Designing a nanobody against a PepSY domain-containing protein from Elstera

A surface that mixes charged and greasy groups poses a chemical problem: a binder must cover the nonpolar parts while compensating the polar ones for the water they lose. The PepSY domain-containing protein from Elstera presented such a site, a helix bearing acidic, basic and hydrophobic side chains, flanked by loops. No nanobody described here was made or assayed, and all structures and binding effects are computed predictions.

Target sequence, possibly a single domain: MLRFASAALALTLIAGGASAATLCKPAATPVSEDSVREMLTGKGYKDLKFGKDDGCMEAKGHNAAGKRVEIYIDPANGQIVKVKGE

Starting nanobody: QVQLVETGGGLVQAGGSLRLSCAASGRTFSNLAIAWFRQAPGTEREFVALISPRGRTTYADSVKGRFVISRDNDKNMAYLQMNSLKSEDTAIYYCGASDYVVLDRAGNLEQYQYWGQGTQVTVSS

The two are predicted to dock like this:
Amino acid sequence: MLRFASAALALTLIAGGASAATLCKPAATPVSEDSVREMLTGKGYKDLKFGKDDGCMEAKGHNAAGKRVEIYIDPANGQIVKVKGE
Amino acid sequence: QVQLVETGGGLVQAGGSLRLSCAASGRTFSNLAIAWFRQAPGTEREFVALISPRGRTTYADSVKGRFVISRDNDKNMAYLQMNSLKSEDTAIYYCGASDYVVLDRAGNLEQYQYWGQGTQVTVSS
């Protein structure tokens, strides 16, 4: 009785998975929302609401000219990696 | 472009006080975070204090309670008031500045875009 051929192929566990094409990678000790809010406010951004998107810290608000923006921040170091809406 | 110049260094007895000044030339001083770092011979440049554009401060543990950072945006100046000085405070003091400093990473030298030339502080016993 030949019952053994198919089971080995079904257990190909890709432990690594495809490394996501996310914009940011998780940080073990991410920068705080408060620290990023302080930096962004100093640059003239307003009305900031924070979330997460694409692996990044995401701040939604308005630039100094009043245009709606979405700001993507690397959680490891607090650097701005993308701004949508400017 | 921003230029930074430190003044106020010198020789002082232990237990004494000094006030360092960081004068900024150029526009947009009010948008800059200002920090003080220091470097003793044979060591890495170490964080002392930071003041954000909006006046939030953070300090290294070794100076907390003895040093006070402040700023005067109308004069384009930042200050470091150093009290109860110890021989361990002997170093060259540098001001650094950037418009994108994150407080959680205040000691990260890469955040600072502009640096002064330094001023020597020597604390004798």

Residues are numbered sequentially along each chain, not by an antibody scheme. In the starting model, the nanobody's CDR2 loop faced Asp34, Glu38 and Thr41 on the target helix. Its CDR3 loop reached target Ser35, Met39 and Lys43 and the neighboring loops. Each mutant was built from, and compared with, the best design so far, called the parent. All edits were in the nanobody.

1. Arg54Tyr + Arg56Asp was predicted to diminish binding greatly. In the parent, both CDR2 arginines formed salt bridges with target Glu38, and Arg56 also paired with target Asp34. The mutant could not be placed reliably on the target, perhaps because it removed both positive charges and set a carboxylate beside the acidic patch.

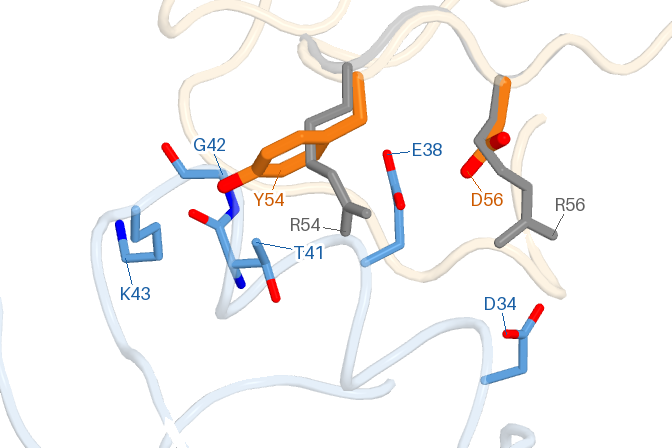
Arg54Tyr + Arg56Asp overlaid on the parent's pose near target Asp34, Glu38 and Thr41, with old side chains gray, new ones orange and target residues blue. Each close-up shows one of several predicted models, with close polar atoms joined by dashes; a bond that most other predictions lack is treated as absent in the text.

2. Arg54Lys + Leu103Lys was expected to be a much weaker binder. Lysine kept the charge that position 54 had offered target Glu38, but in CDR3 it replaced a leucine resting against that same glutamate. No dependable complex emerged, so the cause was unclear, but extra positive charge near an acid was evidently no guarantee of improvement.

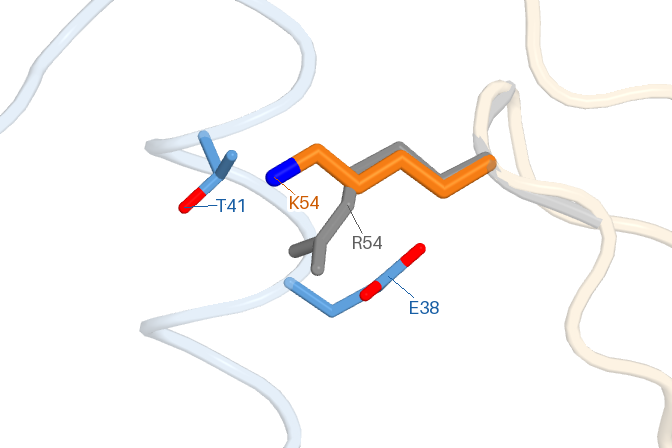
Arg54Lys overlaid on the parent's pose beside target Glu38 and Thr41.

3. Arg56Lys + Arg105Tyr was far less likely to bind, by the model. Arg105 in CDR3 had hydrogen-bonded to the backbone of target Thr29 and Ala76 while lying against target Val31. Tyrosine cannot donate hydrogen bonds in several directions as arginine does, which may have mattered, but the mutant's pose was uncertain and Arg56's salt bridges were also at stake.

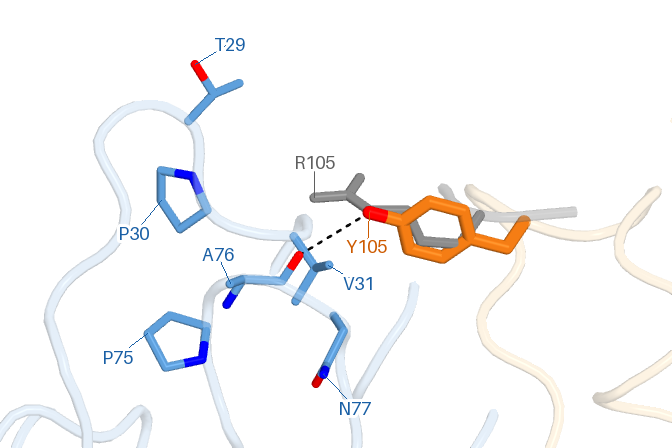
Arg105Tyr near target Thr29, Val31 and Ala76.

4. With Asp99Glu + Val102Phe, predicted binding fell sharply. Both edits enlarged CDR3 side chains: Asp99 had formed a salt bridge with target Lys43, and Val102 had nestled among target Val31, Ser35, Met39 and Gly78. A phenyl ring may have been too large for that hollow, although no trustworthy pose was available to show it.

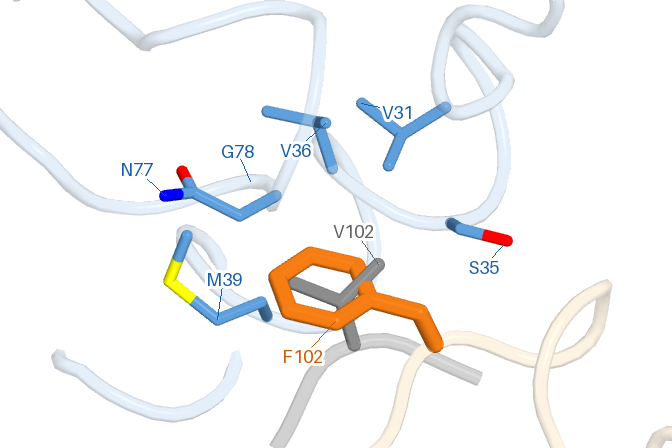
Val102Phe among target Val31, Ser35, Met39 and Gly78.

5. Arg54Gly + Tyr100Leu was predicted to leave binding about unchanged. Glycine gave up the salt bridge to target Glu38 and the packing against target Thr41, while Leu100 in CDR3 leaned on target Lys43 instead of Met39. Nanobody Asp99 gained packing against that lysine, and Leu103 and Asp104 lost some contact with the helix. Arg54's salt bridge thus appeared dispensable in this combination, and the starting design remained the parent.

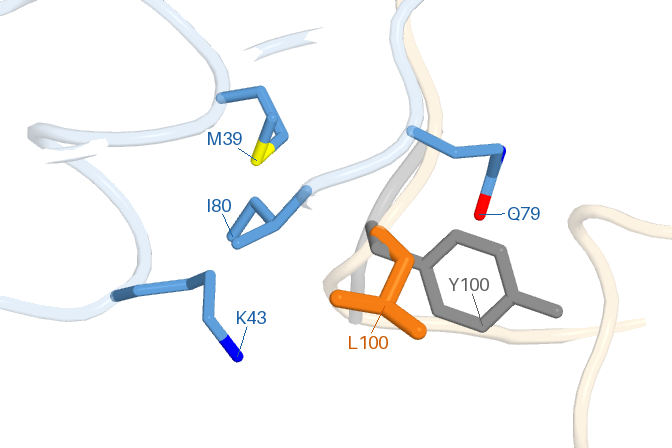
Tyr100Leu near target Met39 and Lys43.

6. The mutant Ser52Asn + Val101Phe was expected to bind much more weakly. Ser52 in CDR2 had hydrogen-bonded to target Glu38 at close quarters, whereas Val101 in CDR3 had only grazed target Met39. Either larger side chain could have crowded the interface, and the modelled complex was too uncertain to say which.

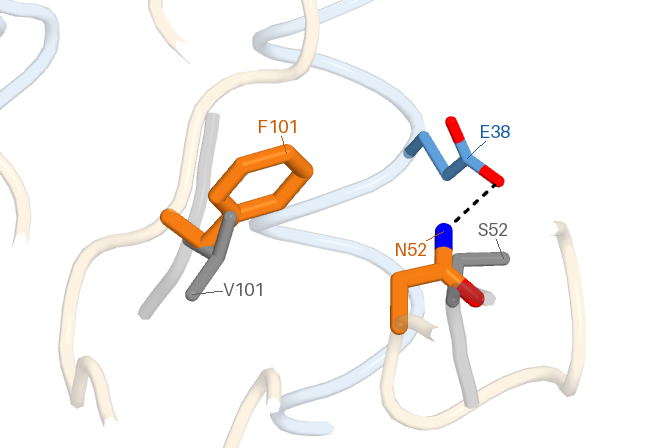
Ser52Asn + Val101Phe, with target Glu38.

7. Asp99Gly + Asp104Leu made binding far less likely, by the model. Asp104 in CDR3 had hydrogen-bonded to target Ser32 and Ser35 at the start of the helix, where backbone NH groups and hydroxyls commonly welcome a carboxylate. Leucine's side chain offers no such bonds, and glycine removed the salt bridge to target Lys43 as well. No credible pose resulted.

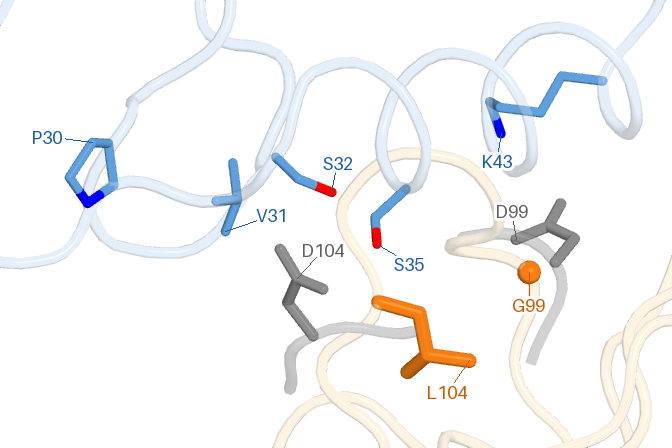
Asp104Leu + Asp99Gly overlaid on the parent's pose near target Ser32, Ser35 and Lys43.

8. Pro53Met + Leu103Tyr was predicted to boost binding, and became the parent. Met53 in CDR2 settled against target Gly42, which proline had scarcely reached. Tyr103 spread across target Asp34, Ser35 and Glu38, where leucine had met only the glutamate. Nanobody Val102 traded target Val31 for Val36, and Arg56 lost its salt bridges. Broader packing along the helix seemed to outweigh those ion pairs, though the credit could not be divided between the edits.

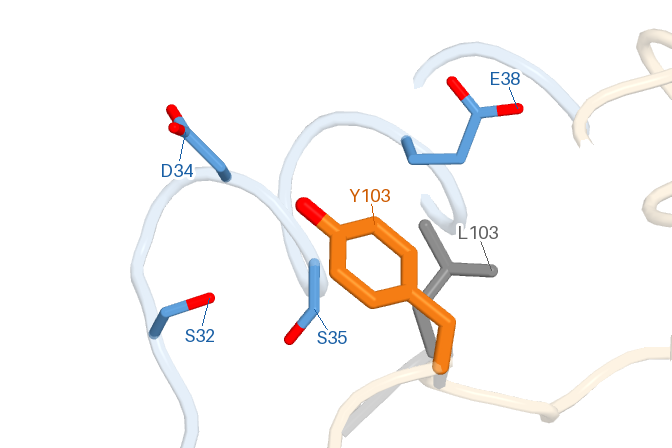
Leu103Tyr beside target Asp34, Ser35 and Glu38.

9. Arg56Lys + Tyr100Phe was expected to be a stronger binder, and both edits were carried forward. Lys56 rested against target Glu38 as arginine had. Phe100, lacking tyrosine's hydroxyl, made closer contact with target Met39, a natural partner for an aromatic ring, while nanobody Asp104 lost a hydrogen bond to target Ser35. Since Arg56Lys was tolerated here, Arg105Tyr became the likelier culprit in mutant 3, although the parents differed.

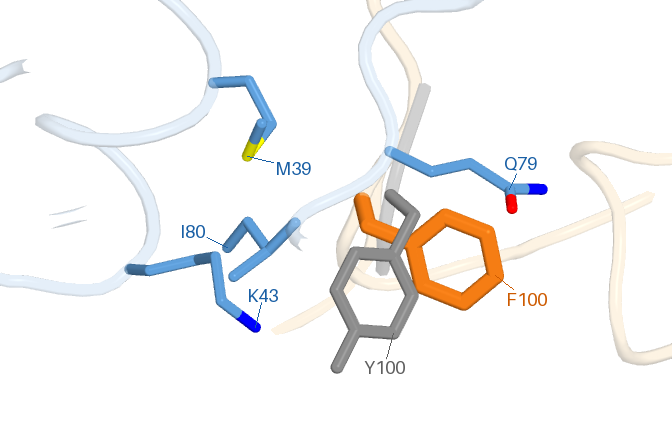
Tyr100Phe near target Met39, Lys43 and Gln79.

10. The double reversion Lys56Arg + Tyr103Leu was predicted to diminish binding substantially. Arg56 recovered its salt bridges with target Asp34 and Glu38, and nanobody Val102 and Asp104 regained earlier contacts. Leu103, however, only brushed the helix, losing tyrosine's broad packing and a backbone hydrogen bond to target Ser35. This again suggested that covering the helix was worth more than pairing its exposed charges, which water already solvates well.

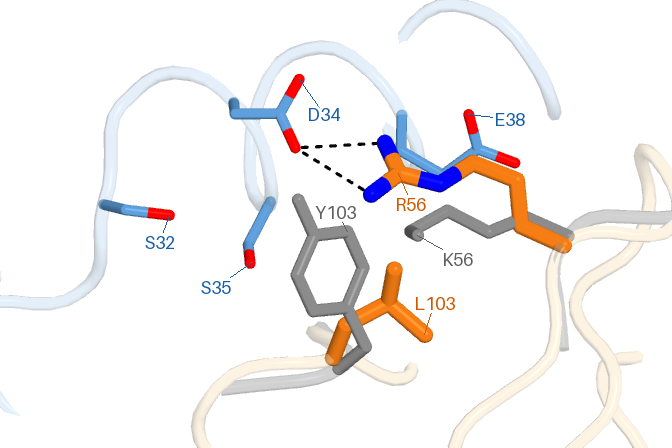
Tyr103Leu + Lys56Arg near target Asp34, Ser35 and Glu38.

11. By the model, Ser52Ala + Asp104Asn was much less likely to bind. Alanine removed the hydroxyl that had bonded to target Glu38, and asparagine neutralized the carboxylate facing target Ser32. Both edits nearly preserved size, so the lack of a reliable pose pointed to polar chemistry at one or both positions.

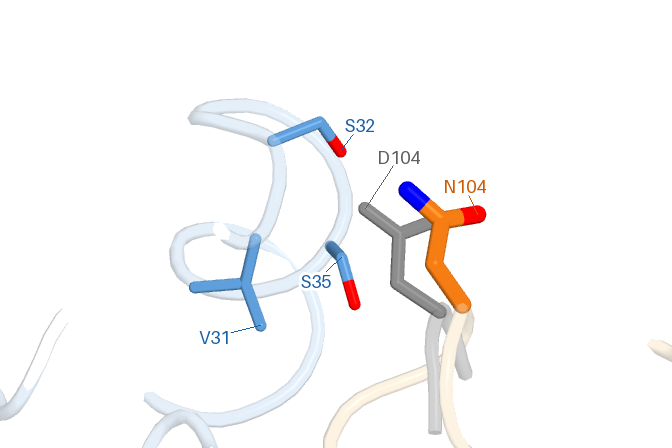
Asp104Asn overlaid on the parent's pose beside target Val31, Ser32 and Ser35.

12. Arg54Asp + Val101Gly was expected to be a far weaker binder, and its placement was unresolved. Arg54 had paired with target Glu38 and lain along Thr41 and Gly42. Glycine had been tolerated there in mutant 5, so repulsion between aspartate and the glutamate was a better explanation than the missing salt bridge. Glycine at 101 may also have loosened CDR3, despite valine's marginal contact with the target.

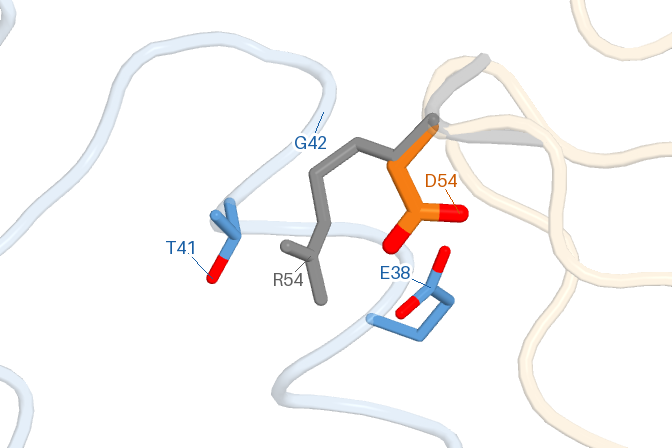
Arg54Asp overlaid on the parent's pose near target Glu38, Thr41 and Gly42.

13. A large drop in binding was predicted for Lys56Tyr + Phe100Arg. The edits swapped a flexible cation for a ring beside target Glu38, and a ring for a cation beside target Met39. Arginine may also have been repelled by nearby target Lys43, but the model found no convincing arrangement to test that idea.

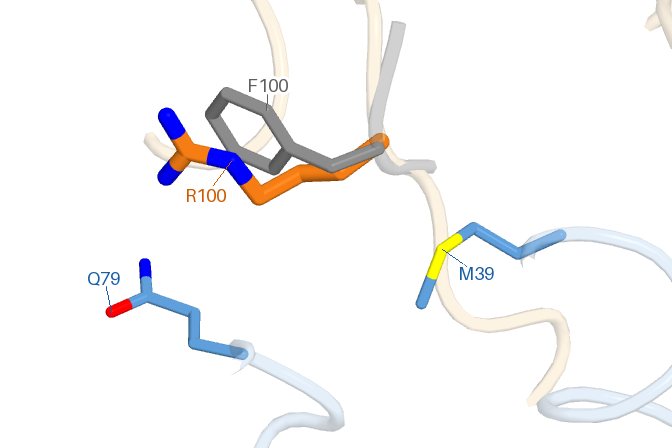
Phe100Arg overlaid on the parent's pose near target Met39 and Gln79.

14. Asp99Glu + Asp104Val left the nanobody far less likely to bind, by the model, with no well-defined complex. Glutamate kept the charge facing target Lys43, whereas valine removed the side-chain hydrogen bonding to target Ser32. Alongside the leucine and asparagine results, this implicated Asp104, although it was never edited alone.

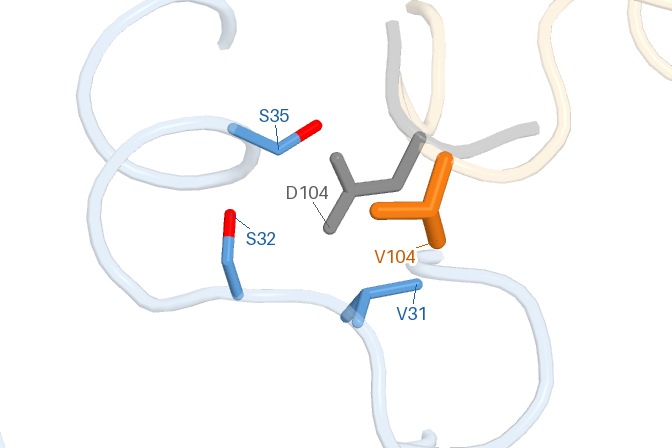
Asp104Val overlaid on the parent's pose beside target Val31, Ser32 and Ser35.

15. Asp99Ser + Gln111Asn was predicted to boost binding, and this mutant took over as parent. Ser99 gave up the salt bridge to target Lys43 but kept a backbone hydrogen bond to it. In CDR3, the shorter Asn111 hydrogen-bonded to target Gln79, whereas glutamine had hardly touched target Asn77. Either edit might have supplied the gain, but an acid at 99 was evidently not required.

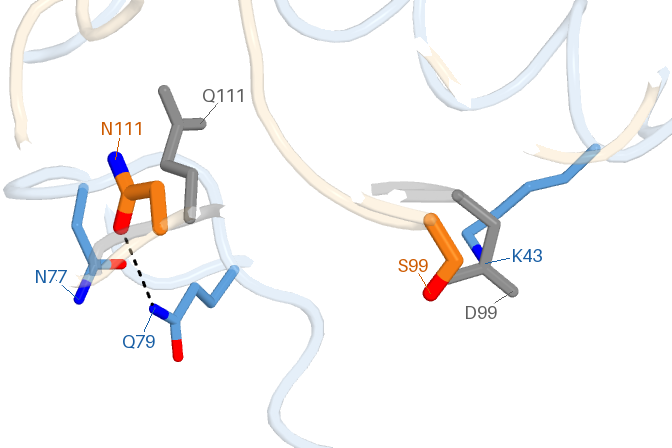
Asp99Ser + Gln111Asn near target Lys43, Asn77 and Gln79.

16. Arg54Met + Phe100Gln was expected to bind about as well as the parent, and was not kept. Methionine lost the salt bridge but lay along target Glu38, Thr41 and Gly42. Phe100 had by now shifted against target Gln79, and Gln100 replaced that packing with hydrogen bonds to target Gln79 and Ile80, also resting on the latter. Nanobody Asn111 switched its bond to the backbone of target Asn77, and Ser52 lost packing against target Glu38. Gains and losses apparently balanced.

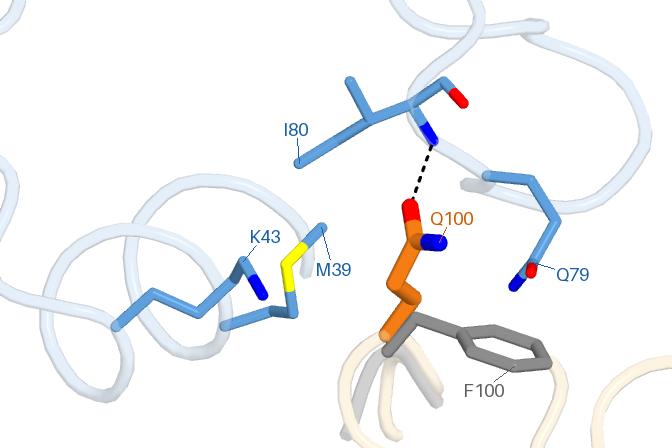
Phe100Gln near target Gln79 and Ile80.

17. Lys56Ser + Arg105Asn was predicted to diminish binding severely, and the mutant could not be positioned with confidence. Serine was probably too short to cover target Glu38 as lysine had. Asparagine likewise lacked arginine's reach toward the backbone of target Thr29 and Ala76. Either shortening could have been responsible.

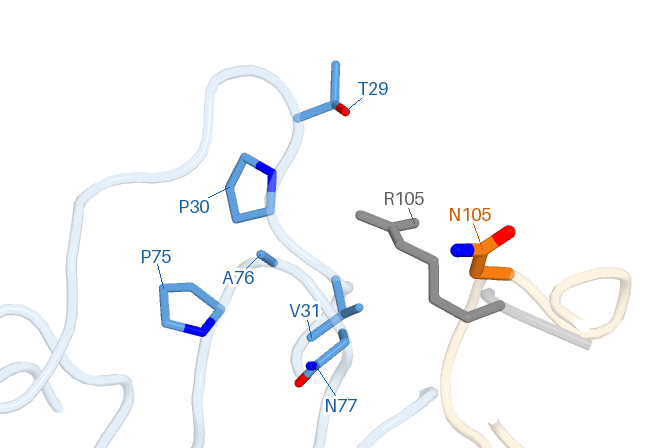
Arg105Asn overlaid on the parent's pose near target Thr29, Val31, Ala76 and Asn77.

The best design was mutant 15, carrying Pro53Met + Arg56Lys + Asp99Ser + Tyr100Phe + Leu103Tyr + Gln111Asn. It had a confidently modelled interface and was expected to be a much stronger binder than the starting nanobody.

Final nanobody: QVQLVETGGGLVQAGGSLRLSCAASGRTFSNLAIAWFRQAPGTEREFVALISMRGKTTYADSVKGRFVISRDNDKNMAYLQMNSLKSEDTAIYYCGASSFVVYDRAGNLENYQYWGQGTQVTVSS

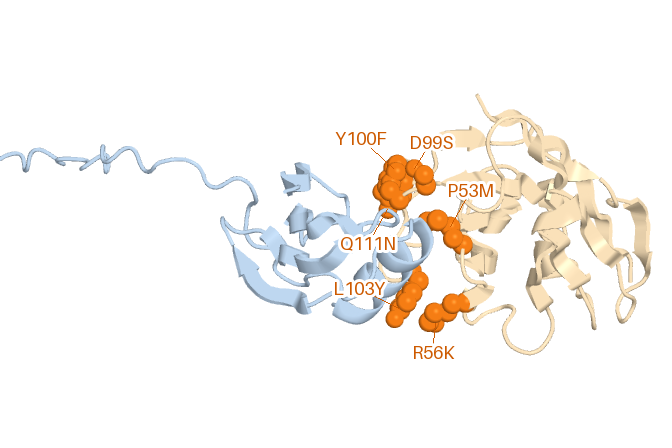
The final complex, with the target pale blue, the nanobody pale orange and side chains that differ from the start as orange spheres.

For this target, the predictions favored close packing along the helix, held in register by hydrogen bonds. CDR3 carried most of the interface: a compact valine at 102 between the target's helix and loops, a tyrosine at 103 across target Asp34, Ser35 and Glu38, an aspartate at 104 facing target Ser32, and an arginine at 105 reaching the backbone of target Thr29 and Ala76. At its edges, serine at 99 and asparagine at 111 suited target Lys43 and Gln79. In CDR2, the favored set was serine at 52 bonding to target Glu38, methionine at 53 over target Gly42, and lysine at 56. Positions 54 and 100 were more flexible, accepting some neutral replacements without predicted gain.

The predictions argued against acids at 54 or 56, added cations at 100 or 103, a ring at 102, and replacing Ser52, Val101, Asp104 or Arg105. Because edits came in pairs, each of these warnings remained an inference. Salt bridges were a poor guide here, since the best design had given up most of those it started with.